Mutations in a nanobody against a RelE/StbE toxin

The target was a type II toxin-antitoxin system mRNA interferase toxin of the RelE/StbE family.

Target sequence: MQVSFSPQFIRLFRKLPSALQEEALEKIEVFKDASNHQQLKVHKLKGELKNCYSFSVNYQYRILFLYFDKRKTEAVLLTVGDHDVYRGQ

Starting nanobody, numbered sequentially along the chain: EVQLVESGGGLVQAGGSLRLSCAASGFTFSGALMGWYRQAPGKQRVVVASIIGTTIILYSNSVKGRFTISRDNAKNTVYLQMNSLKPEDTAVYYCAKGADGLKMGVPSEVDYWGQGTQVTVSS

The two are predicted to dock like this:
Amino acid sequence: MQVSFSPQFIRLFRKLPSALQEEALEKIEVFKDASNHQQLKVHKLKGELKNCYSFSVNYQYRILFLYFDKRKTEAVLLTVGDHDVYRGQ
Amino acid sequence: EVQLVESGGGLVQAGGSLRLSCAASGFTFSGALMGWYRQAPGKQRVVVASIIGTTIILYSNSVKGRFTISRDNAKNTVYLQMNSLKPEDTAVYYCAKGADGLKMGVPSEVDYWGQGTQVTVSS
Repeated sequence: MQVSFSPQFIRLFRKLPSALQEEALEKIEVFKDASNHQQLKVHKLKGELKNCYSFSVNYQYRILFLYFDKRKTEAVLLTVGDHDVYRGQ
Repeated sequence: EVQLVESGGGLVQAGGSLRLSCAASGFTFSGALMGWYRQAPGKQRVVVASIIGTTIILYSNSVKGRFTISRDNAKNTVYLQMNSLKPEDTAVYYCAKGADGLKMGVPSEVDYWGQGTQVTVSS
């Protein structure tokens, strides 16, 4: 599947430590293959962010995204952050 | 019954400003993907802006920097502040509630539409 980055994602990504940037890029590559989505814990959020999906970068950090359409062949990455980011949204 | 009611359209000179409002009812507004589309005469309806919560916002390239989408969850209302208006912005503007989990894009994936409000920008 194809992946694009929102301006907000790029801004937040650039603020991450370099080791976390490398880990996120690795998980983004893994995410492009839909067969990996279960291991990345892809799921739809609840509450205020219920219109977003997320996948895990590691035990602390996640990436939020939307699909372009119901075919789920392309996604736009919206934010990256730790679990506390979800509580503030 | 879901209702989306737009207001704030009208006639304005190029370079002017308008603020559109969309009052929503009949669904849980907090957390819903909301947005604005527009349709110029003889053209397809296209996305202008979308918002999730109060902080996750996407704009079309043609309005970036000139339009601002916002929402007030206490009033169940979505706004579109339109500045530096151009004749090319002339269209019927529609409030939309998007399908969960999808970026707003093609009109067939929108759950609910408002009736539309006309914006006319004279040169």

All structures and outcomes here were computed predictions, not experimental measurements.

With leucine in place of Ile56 and aspartate in place of Leu58, the binder was predicted to roughly match the starting design, which remained the baseline. Both CDR2 residues had rested against target Leu78. Leu56 shifted to target Leu49, as did binder Ile52, perhaps compensating for Asp58 finding no stable partner.

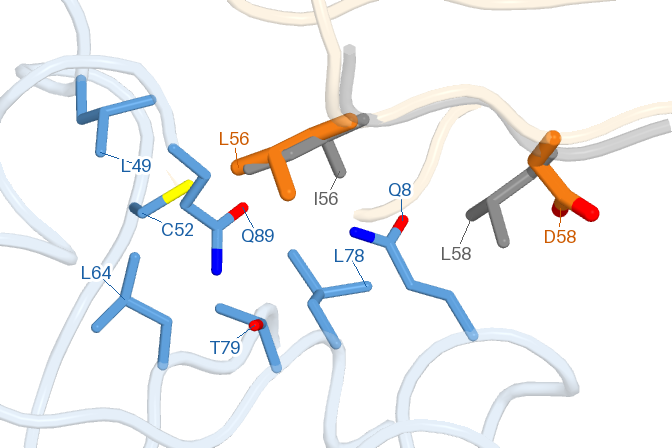
Leucine for Ile56 and aspartate for Leu58 near target Leu49 and Leu78, with old side chains gray, new ones orange and target residues blue. The close-ups each come from a single predicted structure, whose polar contacts are dashed; the text follows the consensus of the predictions, so the two can differ.

Computationally, the binder carrying glutamate in place of both Gly31 and Gly105 bound better and became the baseline. In CDR1, Glu31 kept the backbone hydrogen bond to target Asn51 and added packing against Gly47 and Lys50, whose positive charge should suit an acid. Glu105 in CDR3 only grazed target Phe68, though neither mutation was tested alone.

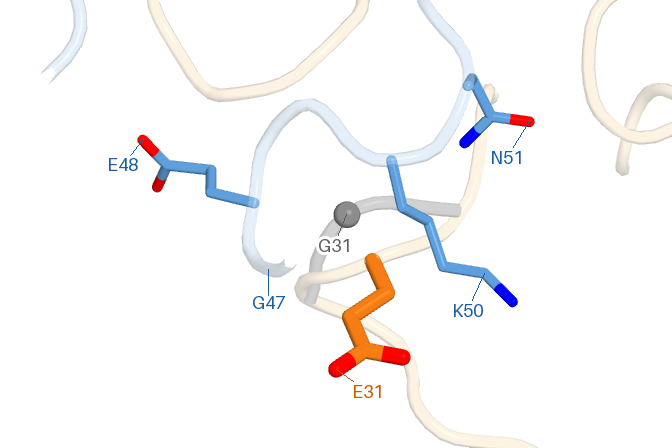
Glutamate in place of Gly31, near target Gly47, Lys50 and Asn51.

If serine stood in place of Lys103, the binder was expected to bind better, and this mutation was kept. The CDR3 lysine had stretched across target Leu66, Phe68 and Val76. Serine retained the backbone pairing with target Tyr67 and the Phe68 contact, adding a hydrogen bond to the Phe68 backbone. Taking a long, charged side chain off a hydrophobic patch plausibly helped.

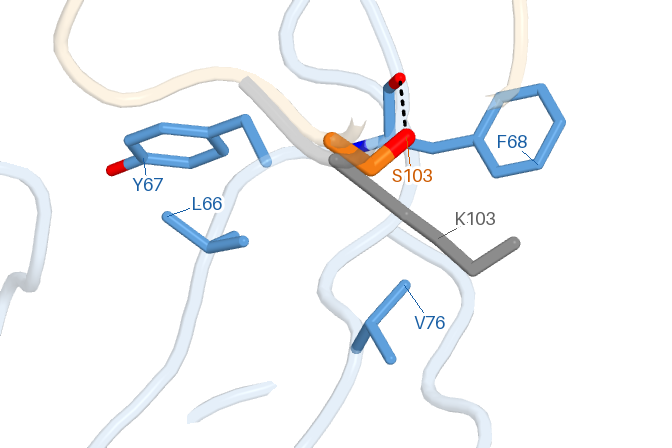
Serine in place of Lys103, near target Leu66, Tyr67, Phe68 and Val76.

Following mutation to asparagine in place of Glu31 and glutamine in place of Asp100, predicted binding was far weaker. In the baseline, these acids formed salt bridges with target Lys50 and Lys44, respectively. Neutral amides cannot do that, a likely cost, although this design gave no reliable complex to inspect.

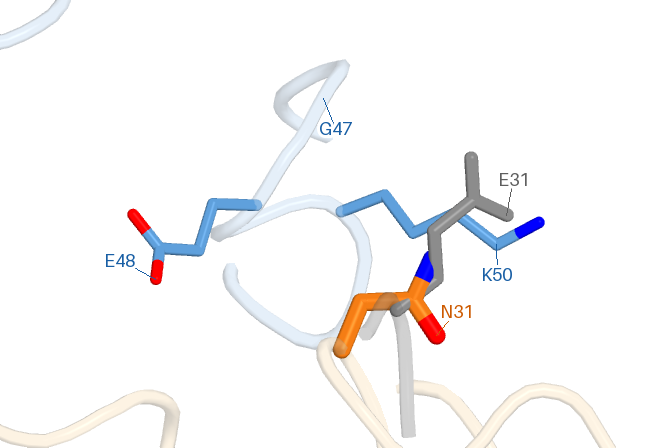
Asparagine in place of Glu31, near target Gly47, Glu48 and Lys50.

In the design with aspartate in place of Ser30 and alanine in place of Ser103, predicted recognition was far poorer. The binder could not be placed with confidence. Judging from the baseline, alanine removed the hydroxyl bonded to the target's Phe68 backbone, while aspartate brought a potentially repulsive charge near target Glu48.

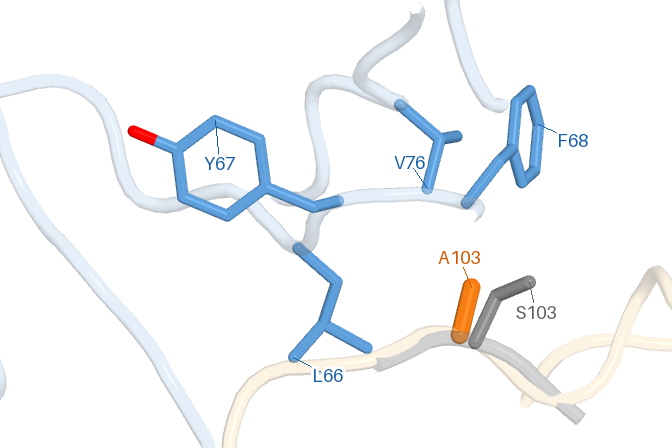
Alanine in place of Ser103, near target Tyr67 and Phe68.

With phenylalanine in place of Leu33 and threonine in place of Gly101, the modelled binder fell far below the baseline and had no dependable orientation. Leu33 in CDR1 had leaned on target Asn51, while Gly101 in CDR3 paired with the backbones of target Asn51 and Tyr67. Extra bulk at either position may have crowded this close approach.

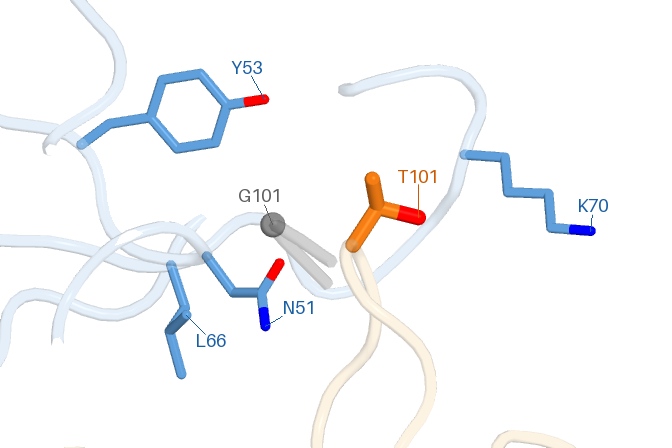
Threonine in place of Gly101, near target Asn51, Tyr53 and Leu66.

Computationally, the binder carrying glutamine in place of Glu31 and methionine in place of Glu105 bound much less favorably. Methionine still lay against target Phe68, and glutamine still met target Lys50 and Asn51, but the salt bridge was gone. That suggested charge mattered at position 31, although hydrogen bonds to target Glu48 and Lys70 also disappeared elsewhere.

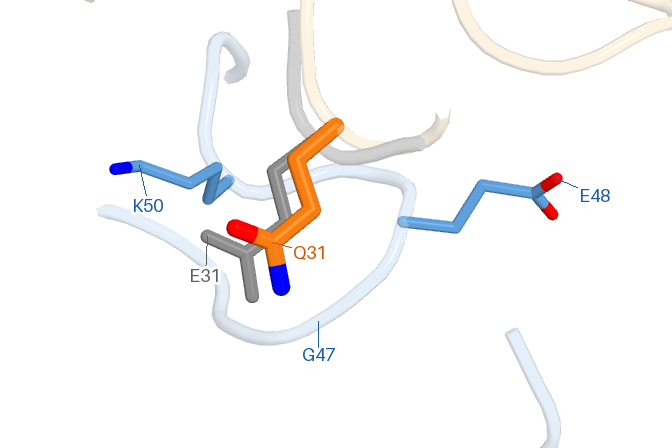
Glutamine in place of Glu31, near target Gly47 and Lys50.

Given glutamine in place of Ala32 and leucine in place of Thr55, the binder was expected to bind worse. Glutamine, like alanine, hardly reached target Asn51, and leucine exchanged a glancing contact with target Gln8 for packing on Tyr86. Binder Ile52 lost target Asn51, but the mixed gains and losses offered no clear explanation.

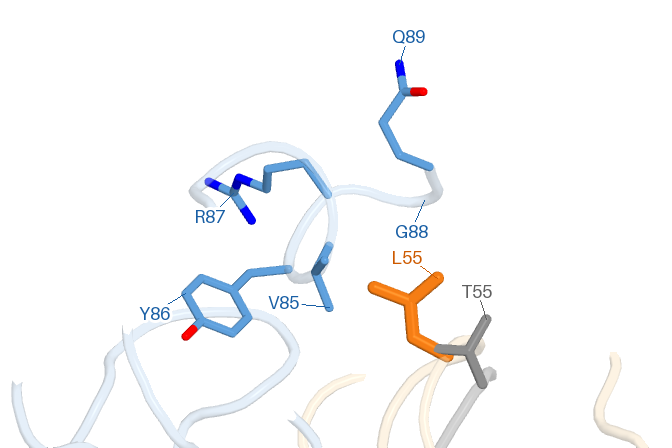
Leucine in place of Thr55, near target Tyr86 and its neighbors.

Following mutation to asparagine in place of Leu33 and glutamate in place of Leu102, predicted affinity dropped sharply, and no convincing complex emerged. Leu33 had contacted target Asn51, and Leu102 had lain along target Asp69 and Lys70. Both mutations sacrificed nonpolar surface, and Asp69 may have repelled the new glutamate.

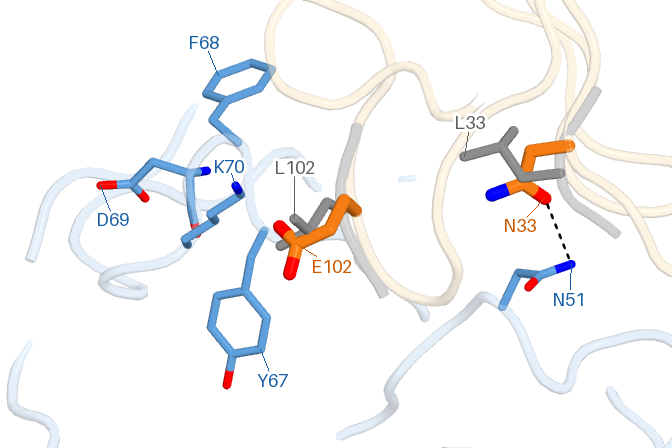
Asparagine for Leu33 and glutamate for Leu102, near target Asn51, Asp69 and Lys70.

In the design with tyrosine in place of Leu102, computed recognition was poorer than in the baseline. The ring kept target Asp69 and Lys70 and also reached Tyr67 and Lys72. However, binder Ser103 and Asn73 lost their hydrogen bonds to target Phe68 and Glu48, so accommodating it may have cost more than the packing returned.

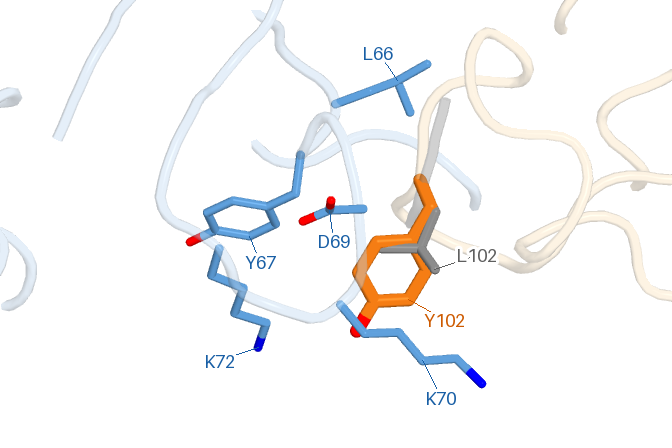
Tyrosine in place of Leu102, near target Tyr67, Asp69, Lys70 and Lys72.

With methionine in place of Ser103, the binder was predicted to underperform the baseline. Methionine covered target Leu66, Phe68 and Val76, much as lysine had, but gave up serine's side-chain hydrogen bond. A long, flexible side chain seemed a poor fit here even without a charge.

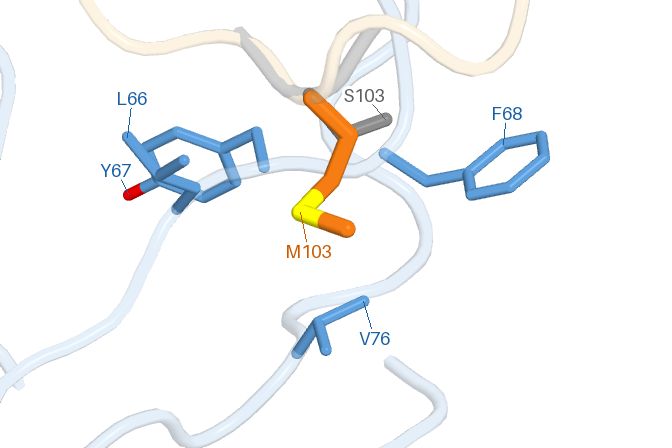
Methionine in place of Ser103, near target Leu66, Phe68 and Val76.

Computationally, the binder carrying aspartate in place of Ser30 and leucine in place of Gly101 bound far worse, with no trustworthy placement. Leucine may have obstructed the backbone pairing with target Asn51 and Tyr67, but the acid near target Glu48 was an equally possible cause.

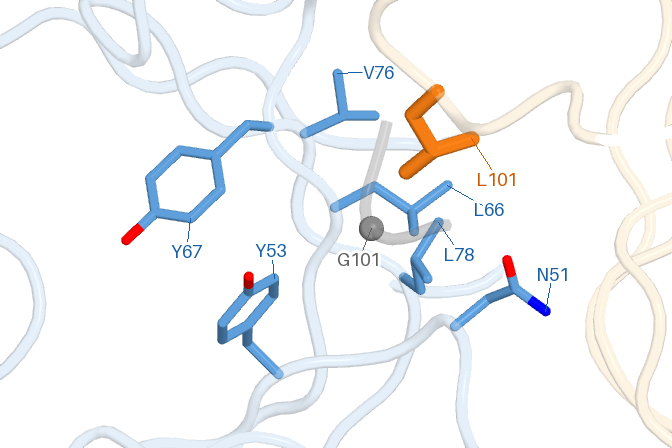
Leucine in place of Gly101, overlaid on the baseline's pose near target Asn51, Tyr53 and Tyr67.

If glutamate stood in place of Ala99 and tyrosine in place of Val106, the binder was expected to bind much worse. Ala99 had only skimmed target Asn51, whereas glutamate formed a salt bridge with target Lys70. Tyrosine, like valine, met target Phe68. Binder Ser103 and Glu109 lost hydrogen bonds to the target's Phe68 and Lys70 backbones, suggesting a less well seated CDR3.

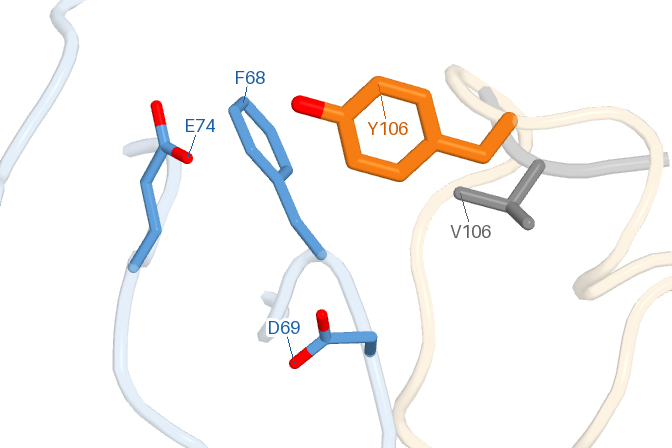
Tyrosine in place of Val106, near target Phe68, Asp69 and Glu74.

Following mutation to valine in place of Leu33 and glycine in place of Asp100, modelled binding was far weaker and its geometry uncertain. Glycine could not replace the salt bridge to target Lys44 and may have loosened CDR3, while the shorter valine may have fallen short of target Asn51.

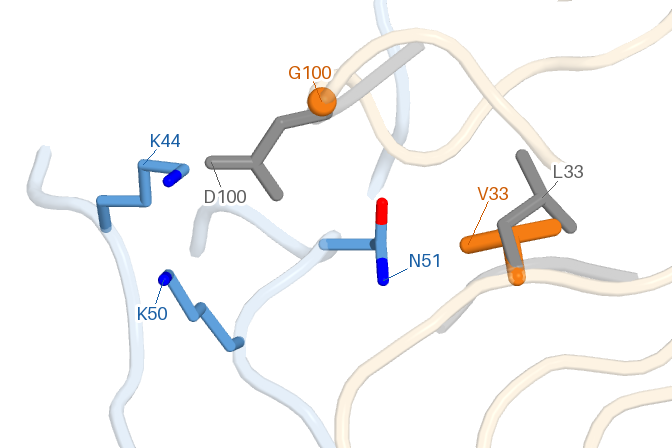
Valine for Leu33 and glycine for Asp100, overlaid on the baseline's pose near target Lys44, Lys50 and Asn51.

In the design with glutamate in place of Leu58 and asparagine in place of Glu109, predicted recognition improved, setting a new baseline. Position 58 traded packing against target Leu78 for hydrogen bonds to Ser6 and the Gln8 backbone, perhaps beyond the earlier aspartate's reach. Position 109 moved its hydrogen bond from the backbone of target Lys70 to that of Phe68, and shed a negative charge beside target Asp69. Either change could have helped.

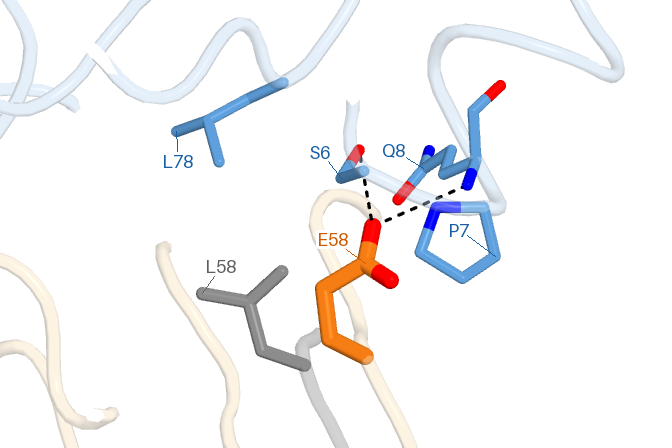
Glutamate in place of Leu58, near target Ser6, Gln8 and Leu78.

With threonine in place of Ser30 and valine in place of Ser103, the binder was predicted to outbind the baseline, and both were kept. Threonine, like serine, only brushed target Glu48. Ser103 had already lost its side-chain hydrogen bond in the preceding design; valine preserved the backbone pairing and covered target Leu66, Phe68 and Val76. A compact branch may fill that patch better than lysine or methionine, though valine was not tested alone.

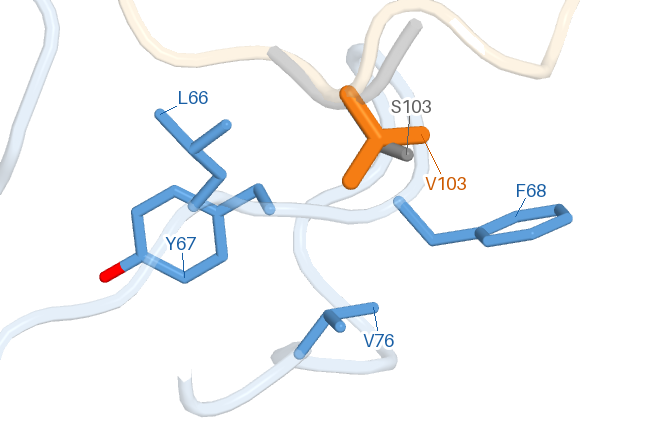
Valine in place of Ser103, near target Leu66, Phe68 and Val76.

Computationally, the binder carrying arginine in place of Ala32 and aspartate in place of Gly101 bound less well than this baseline. Aspartate gained salt bridges to target Lys44 and Lys72 and a hydrogen bond to Tyr53, but lost glycine's backbone bond to target Asn51. That loss, or arginine's positive charge beside target Lys50, may have outweighed the gains.

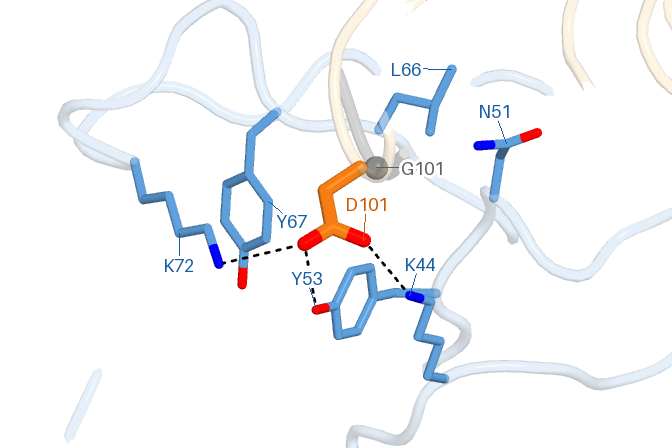
Aspartate in place of Gly101, near target Lys44, Asn51, Tyr53 and Lys72.

Given aspartate in place of both Thr30 and Ile56, the binder was expected to bind far worse. Asp30 lost even the marginal contact with target Glu48. Ile56 had nestled against target Leu78 and Thr79, whereas Asp56 scarcely reached target Leu49. A carboxylate probably suited this largely hydrophobic surface poorly.

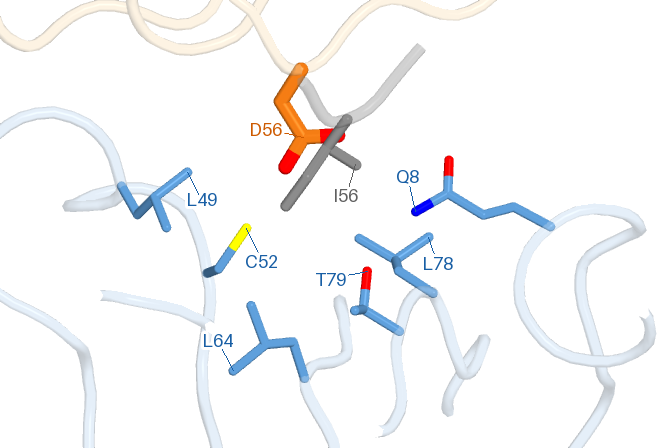
Aspartate in place of Ile56, near target Leu49, Leu78 and Thr79.

Following mutation to histidine in place of Leu33 and lysine in place of Gly53, predicted binding was much weaker. Histidine kept target Asn51 and added Leu66, and lysine pressed against target Glu48, which glycine had hardly touched. Yet binder Ile52 lost target Leu49 and Asn51, and binder Ile56 lost target Thr79, as though the added bulk had displaced CDR2.

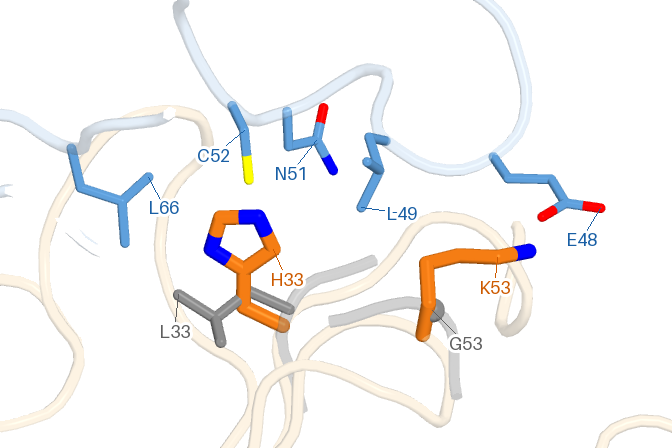
Histidine for Leu33 and lysine for Gly53, near target Glu48, Asn51 and Leu66.

The best design carried Thr30, Glu31, Glu58, Val103, Glu105 and Asn109. It was predicted to bind far better than the start, with a confidently modelled interface.

Final sequence: EVQLVESGGGLVQAGGSLRLSCAASGFTFTEALMGWYRQAPGKQRVVVASIIGTTIIEYSNSVKGRFTISRDNAKNTVYLQMNSLKPEDTAVYYCAKGADGLVMEVPSNVDYWGQGTQVTVSS

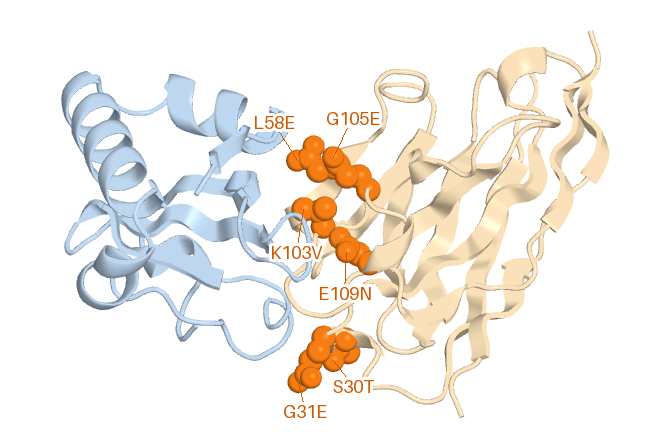
The final complex, with the target pale blue, the binder pale orange and side chains that differ from the start as orange spheres.

Overall, the predictions favored a CDR3 lying backbone to backbone with the target, with Gly101 bonded to target Asn51 and Tyr67 and residue 103 also bonded to Tyr67. Around that pairing, they favored leucine at 102, compact valine at 103 on the hydrophobic patch, and neutral asparagine at 109. Binder Glu105 and Val106 added packing against target Phe68.

Acids at binder positions 31 and 100 complemented target Lys50 and Lys44, and binder Leu33 rested on target Asn51. In CDR2, nonpolar Ile52 and Ile56 covered the surface around target Leu49, Leu66 and Leu78, while Thr55 and Glu58 hydrogen bonded to target Gln8 and Ser6.

The predictions disfavored neutralizing binder positions 31 or 100, putting aspartate at 30 or 56, replacing Leu33, enlarging Gly53, Gly101 or Leu102, and using a long side chain at 103. Most of these preferences came from paired mutations and so remained tentative, but new contacts often failed to pay when existing hydrogen bonds or packing were lost.